Client: A tryptophan sits in the middle of this site, a broad, flat aromatic side chain among smaller and charged neighbours. The target is a putative dihydroxyacetone kinase regulator, and the sequence here may be one domain of it. The binder is an 83-residue miniprotein.

Target sequence: MPREKPLYRDTLVTVRARAAELYPGEMLFGPTKVAKILGRSRSWVWLHYGSIRDMTCEQIASLIS

Starting binder sequence: SVAREAERLLDIISELLMRAKNALNAGTLTQALVDEIQREIDAADREFAKAPEDDPELADSRKFFRHLKKYFEMVKRKFKAQN

Predicted starting complex, target first:
Amino acid sequence: MPREKPLYRDTLVTVRARAAELYPGEMLFGPTKVAKILGRSRSWVWLHYGSIRDMTCEQIASLIS
Amino acid sequence: SVAREAERLLDIISELLMRAKNALNAGTLTQALVDEIQREIDAADREFAKAPEDDPELADSRKFFRHLKKYFEMVKRKFKAQN
Repeated sequence: MPREKPLYRDTLVTVRARAAELYPGEMLFGPTKVAKILGRSRSWVWLHYGSIRDMTCEQIASLIS
Repeated sequence: SVAREAERLLDIISELLMRAKNALNAGTLTQALVDEIQREIDAADREFAKAPEDDPELADSRKFFRHLKKYFEMVKRKFKAQN
């Protein structure tokens, strides 16, 4: 398995908590919901990470770690 | 809904623009791709026109759309400079 980035585990805990609060019961998040989970604008996400696909919390945490 | 369709169109535009940016940097950007992006932007303009300008459900999408259009203008300027 790939080596975890620094702070990945802490980031994942935070992402899961935010996702569960904002979108209870959802497991896969499109770009607008990803932006909301991160507390950022859709434009900020696009500028920093480009065009992103629907993502799980694990994928979101991996992206931003 | 207008919000759902606008979001779909903005996803398409953002993906095409990232492709166009990469192609521009590689010297392989085509007029065909530029024209496709313009058509999707025109479709998004028409979709947003279906709802009030101040609809709070669309505020974030309209802001993102403005940023994408600004970026596209820059891409077009650089494309012209290469050709």

Client: What does the starting design do with that tryptophan?

Consultant: It surrounds it. The tryptophan is the target's W46, on a helix with R42, S43 and L47. P31 and T32 lie on another helical stretch, and G50, S51 and I52 form a loop. The binder uses two helices. From helix 1, S14, L17 and M18 pack against W46; from helix 3, F64, L68 and Y71 do the same. Polar contacts ring this core: binder E7 hydrogen-bonds to T32, D11 pairs with R42, D60 pairs with K36, and H67 hydrogen-bonds to S43. The structures and the outcomes alike are computed, not measured, so experiments could show different binding.

Client: The first round is E15D/L17M/L68R. L17 and L68 both lie on W46, and E15 makes only a slight contact with S51. What happens?

Consultant: The triple mutant ranks far worse, so the starting design stays the running best. The model finds no reliable placement for the three new side chains. L68R puts a charge where a greasy side chain met the tryptophan, which may be part of the problem, but the three mutations come together and none can be blamed alone.

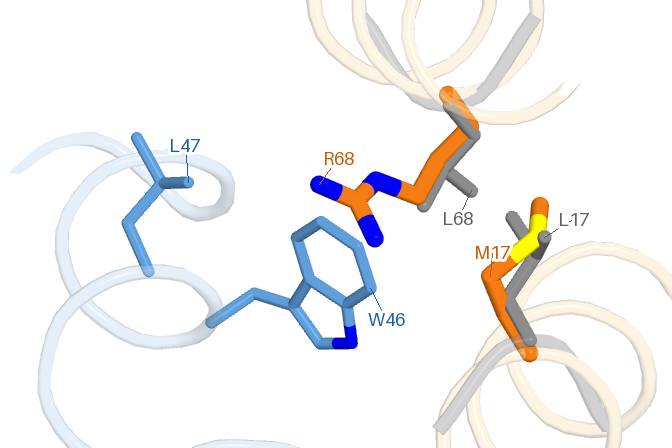
L17M and L68R beside target residues W46 and L47, laid onto the earlier design's pose, with old side chains gray, new ones orange and the target blue. The close-ups each come from a single predicted structure, whose polar contacts are dashed; the description keeps to bonds found in a majority of the models.

Client: Next is D60Y, on helix 3. D60 forms a salt bridge with the target's K36. Does an aromatic ring serve as well as the charge?

Consultant: About as well: the mutation is predicted to be neutral, and it is not carried forward. Y60 lies against T32, K36 and R42 and hydrogen-bonds to the backbone of R40 and R42. Probably the new contacts roughly make up for the lost charge pair.

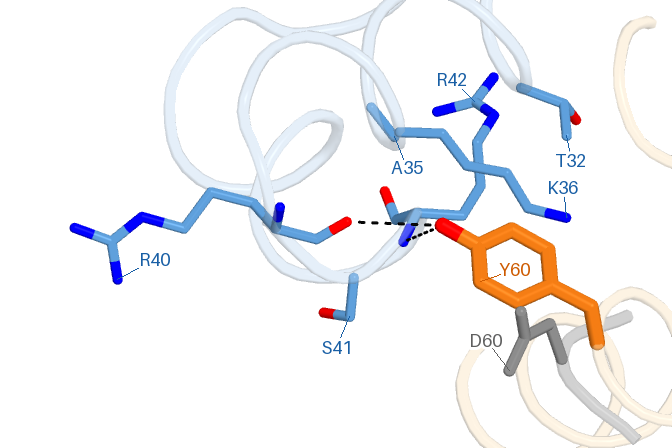
D60Y near target residues T32, A35, K36, R40, S41 and R42.

Client: Then L10K, on helix 1, starting again from the original design. L10 makes only a slight contact with R42. Is there room for a lysine?

Consultant: Computed binding goes down sharply, and the running best is unchanged. K10 has no dependable position in the model. A likely reason is charge: lysine and the nearby R42 are both positive and should repel each other.

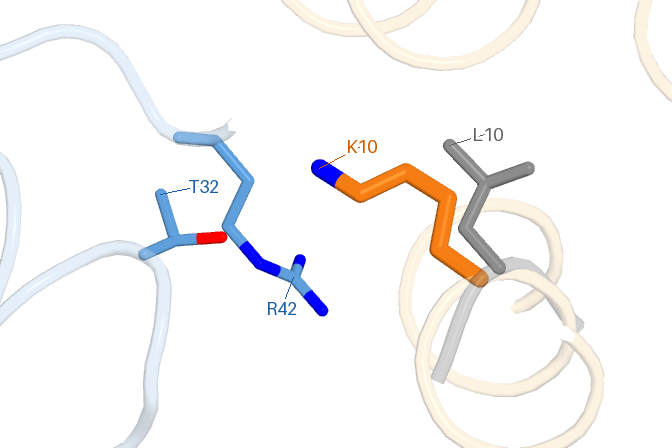
L10K near target residues T32 and R42, laid onto the earlier design's pose.

Client: F64Q comes next. F64 sits on helix 3 and packs against R42, S43 and W46. Can a polar side chain hold that spot?

Consultant: The modelled interface deteriorates badly, so F64 stays. No trustworthy contacts are predicted for Q64. The simplest inference is that glutamine, lacking an aromatic ring and much of the greasy surface, is a poor partner for W46.

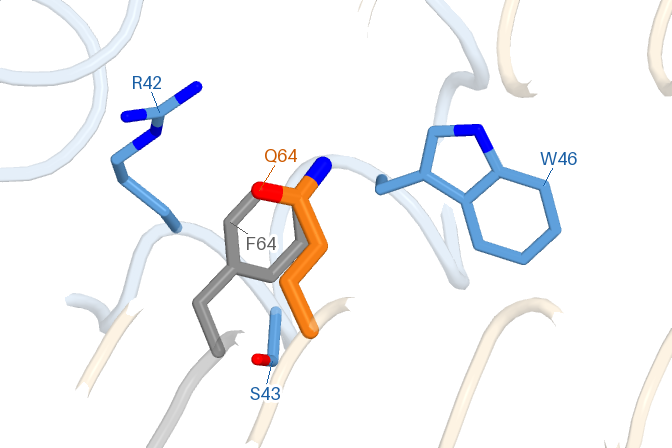
F64Q near target residues R42, S43 and W46.

Client: The following round is E7L, on helix 1. E7 hydrogen-bonds to T32, and R42 is close by. Would a greasy residue do there?

Consultant: It is expected to hurt, plainly though not as severely as F64Q, and the running best keeps E7. L7 cannot be placed with confidence. Leucine can neither hydrogen-bond through its side chain nor offer a negative charge, which probably suits this polar edge poorly.

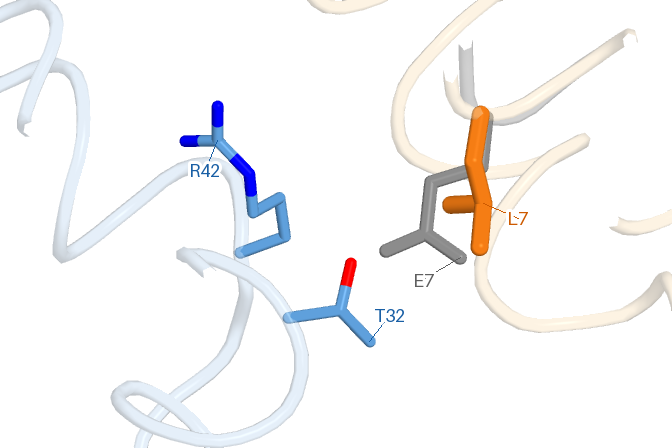
E7L near target residues T32 and R42.

Client: Now S14G, in the middle of helix 1. S14 packs on W46, and glycine removes its side chain altogether. Gain or loss?

Consultant: A gain: the variant ranks better, and S14G becomes part of the running best. The backbone of G14 now hydrogen-bonds to W46. With no side chain in the way, the helix can probably sit closer to the large ring.

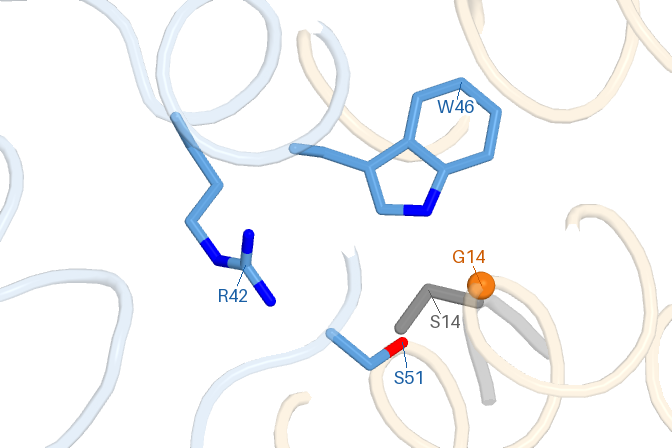
S14G near target residues R42, W46 and S51.

Client: On that new background, M18Q. M18 is on helix 1 and packs on W46. Does the swap from greasy to polar matter?

Consultant: Hardly; the prediction is a tie, and the running best keeps M18. Q18 still lies against W46 and also touches G50. Glutamine is about as long and flexible as methionine, which may be why it can cover the same surface.

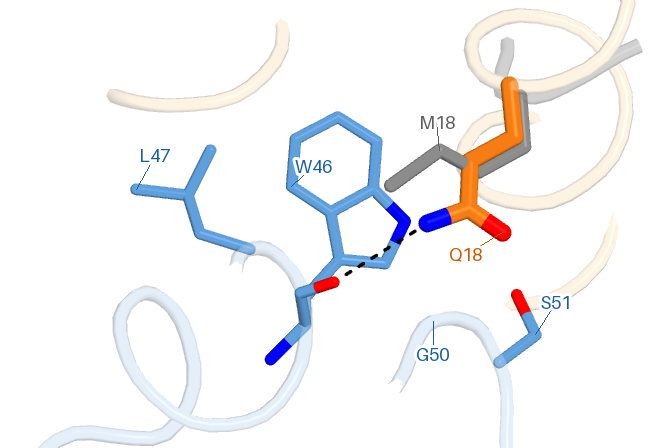
M18Q near target residues W46, L47, G50 and S51.

Client: The next round is E7Y/E15N/M18L, all on helix 1. E7 hydrogen-bonds to T32, E15 packs on S51 and bonds to it through its backbone, and M18 lies on W46. How does the combination fare?

Consultant: Much worse than the running best, which is retained. None of the three new residues gets a believable position. E7Y gives up a negative charge near R42, a plausible contributor, but the round cannot separate it from the other two.

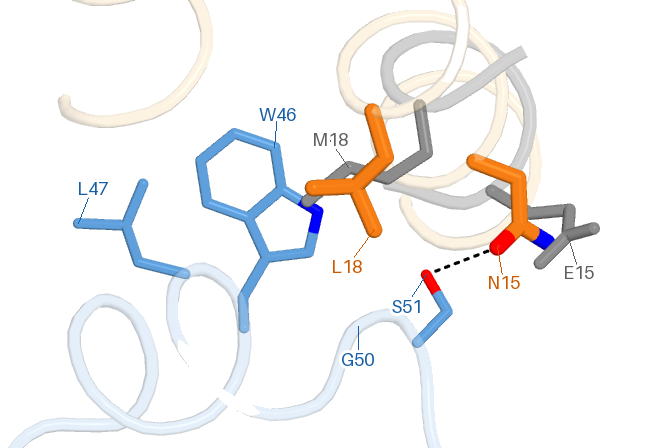
M18L and E15N near target residues W46, L47, G50 and S51.

Client: E7Q changes position 7 alone. E7 still hydrogen-bonds to T32, and glutamine has nearly the same shape without the charge. Is shape enough?

Consultant: Apparently not. The mutation is predicted to be deleterious, and E7 remains. Q7 does make a hydrogen bond, but to R42 instead of T32. The missing negative charge beside a positive arginine is the likely cost.

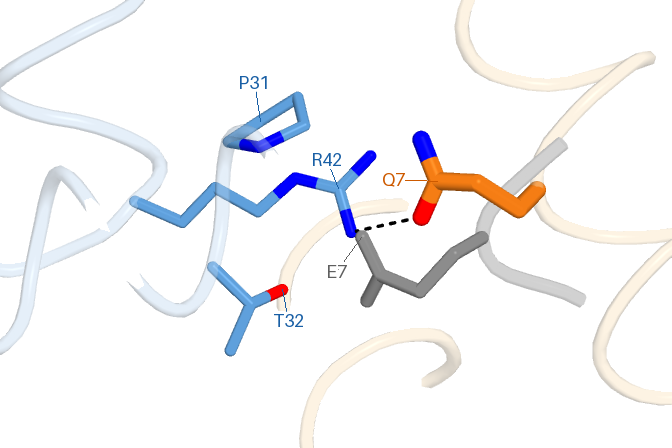
E7Q near target residues P31, T32 and R42.

Client: F64Q returns, this time with G14 in place. F64 still packs on R42, S43 and W46. Does the changed helix 1 make glutamine acceptable?

Consultant: No, computed binding again falls steeply, and F64 is kept. Q64 is once more left without a settled position. The need for a large greasy ring against W46 seems not to depend on whether residue 14 is serine or glycine.

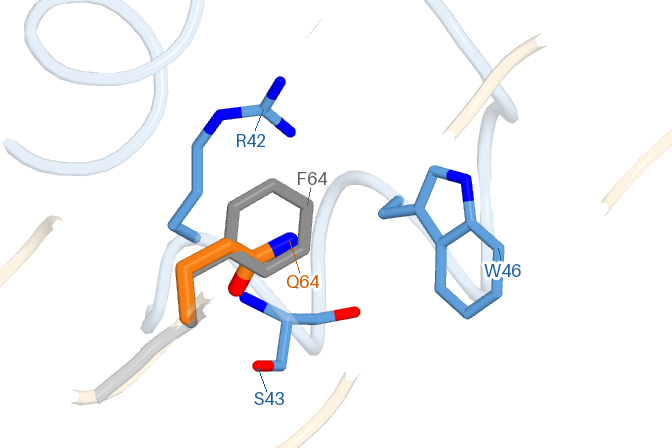
F64Q near target residues R42, S43 and W46, laid onto the earlier design's pose.

Client: Next is L10I/D11N on helix 1. L10 has no steady target contact at this stage, while D11 forms a salt bridge with R42. What does the pair do?

Consultant: The pair is expected to help, and both mutations enter the running best. I10 grazes R42, and N11 replaces the salt bridge with a hydrogen bond to the same arginine. Elsewhere, the bond from E7 to T32 and the salt bridge from D60 to K36 disappear. On paper that is a net loss of polar contacts, so the contacts don't explain the gain, nor do they show which mutation brings it.

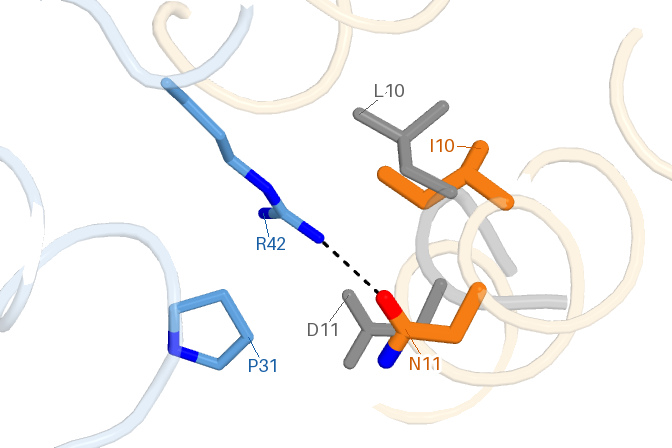
L10I and D11N near target residues P31 and R42.

Client: A3E is near the start of helix 1, where A3 has no steady contact with the target. Does a new charge there do anything?

Consultant: Its effect is predicted to be neutral, and it is not adopted. E3 doesn't make a steady contact either, although E15 loses its packing on S51. Position 3 is probably too far from the target to matter much.

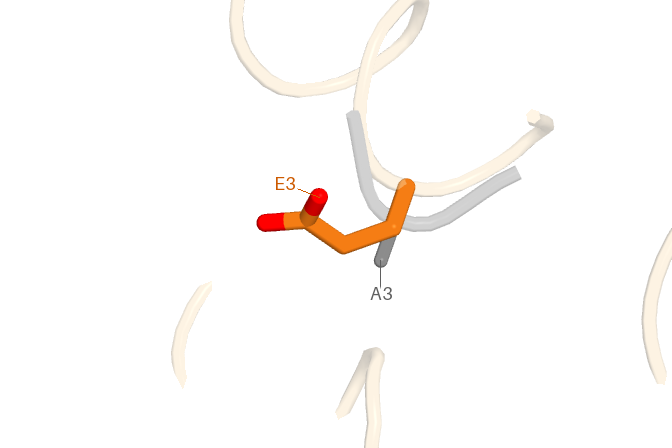
A3E, with no target residue close enough to be drawn.

Client: Then M18Y/D60S/F64E. M18 packs on W46, D60 now packs on T32, and F64 covers R42, S43 and W46. Can the interface absorb all three?

Consultant: It ranks far worse, and the running best stands. The model gives no reliable pose for any of the new side chains. Losing the aromatic ring at position 64 is a likely contributor, since F64Q is harmful by itself, but the shares of M18Y and D60S remain unknown.

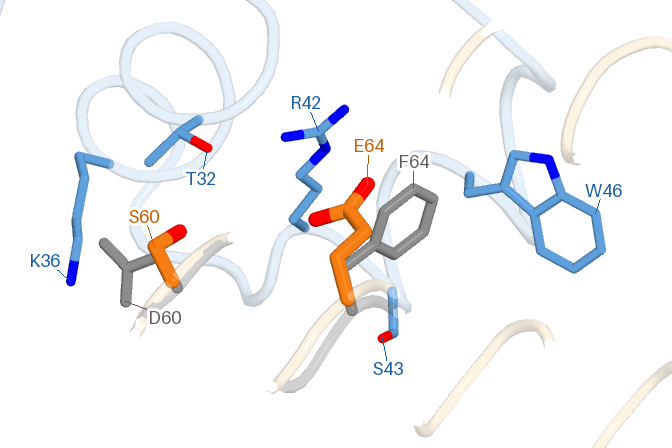
F64E and D60S near target residues T32, K36, R42, S43 and W46, laid onto the earlier design's pose.

Client: E7D keeps the negative charge but shortens the side chain. In the current running best, E7 forms a salt bridge with R42. Is the charge sufficient?

Consultant: The modelled interface deteriorates, so E7 stays. D7 makes only a marginal contact with R42. Aspartate is one carbon shorter than glutamate, and probably falls short of a good pairing.

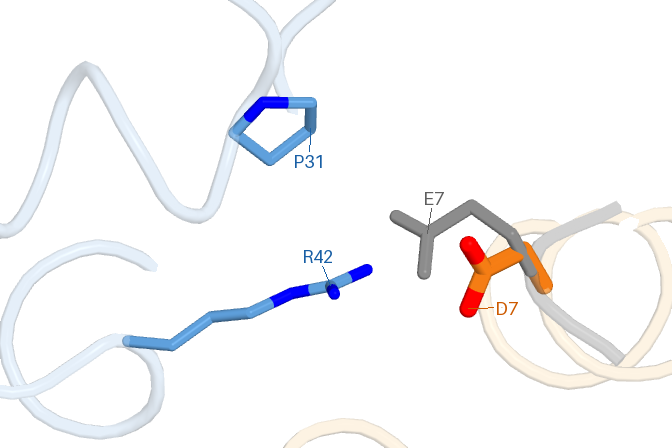
E7D near target residues P31 and R42.

Client: H67F is on helix 3. H67 packs on S43, W46 and L47. What does a phenylalanine change?

Consultant: It is predicted to be beneficial and joins the running best. F67 touches the same three residues, so the list of contacts doesn't account for the improvement. A reasonable inference is that the greasier ring suits W46 and L47 better than histidine does.

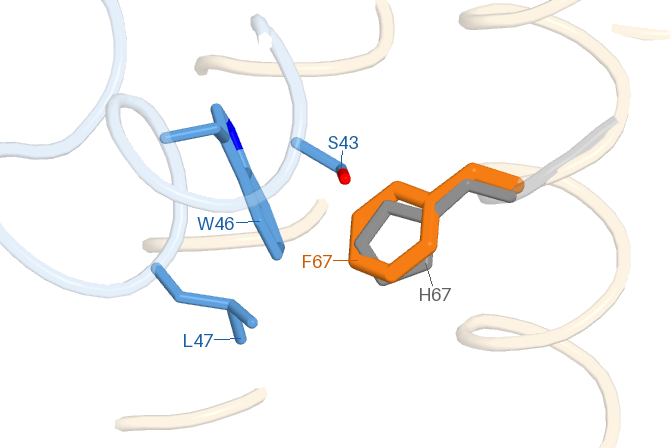
H67F near target residues S43, W46 and L47.

Client: N11Q/M74K/N83Q is next. N11 hydrogen-bonds to R42, while M74 on helix 3 and N83 at the chain's end have no steady target contact. Where does this land?

Consultant: Computed binding goes up, and all three mutations are carried forward. Q11's side chain now hydrogen-bonds to the backbone of I52, in the target's loop; its extra length probably helps it get there. K74 and Q83 still make no steady contact, so any part they play is not visible at the interface, and the round doesn't isolate N11Q.

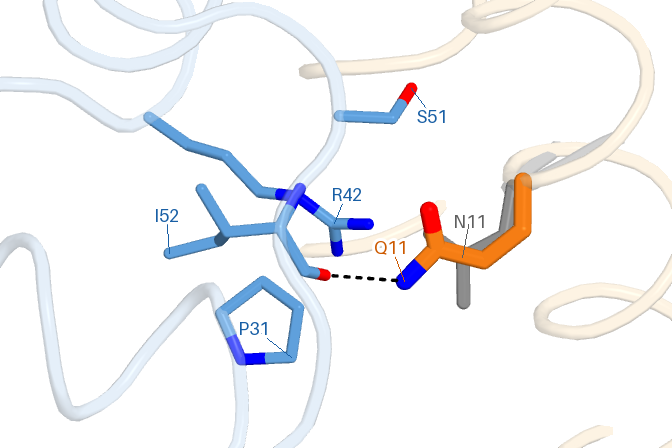
N11Q near target residues P31, R42, S51 and I52.

Client: Which design is the overall best, then?

Consultant: This last one. It carries L10I, D11Q, S14G, H67F, M74K and N83Q relative to the start, and is predicted to rank far better than the starting design.

Final binder sequence: SVAREAERLIQIIGELLMRAKNALNAGTLTQALVDEIQREIDAADREFAKAPEDDPELADSRKFFRFLKKYFEKVKRKFKAQQ

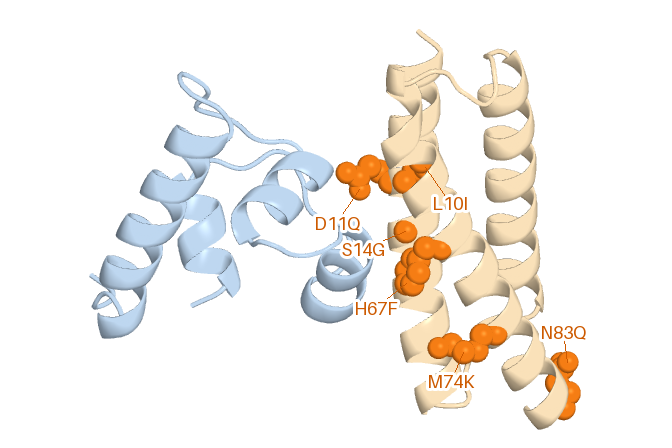
The whole final complex, target pale blue and binder pale orange, with the side chains that differ from the start as orange spheres.

Client: What does this target want from a binder?

Consultant: Above all, the predictions favor a greasy, partly aromatic cover over W46. F64 is the clearest case: glutamine there is strongly harmful on two backgrounds, and glutamate appears only in a failing combination. F67 is favored over histidine beside W46 and L47. L17, L68 and Y71 complete the cover, but L17M and L68R are tried only together with E15D, and Y71 is never changed.

On helix 1, position 7 favors glutamate, with both its charge and its length, facing R42. Leucine, glutamine and aspartate each rank worse alone. Position 14 favors glycine over serine, letting the backbone bond to W46. At position 11, uncharged polar side chains do well, and glutamine reaches the backbone of I52, but each step there comes with other mutations.

Some positions are more forgiving. M18 tolerates glutamine, while leucine and tyrosine are seen only in failing combinations. D60 tolerates tyrosine; serine there is unresolved. E15 bonds to S51 through its backbone, and its replacements are never tested alone.

What to avoid is a polar side chain in place of F64, a lysine at position 10 near the positive R42, and any trade of E7 for something shorter, uncharged or greasy.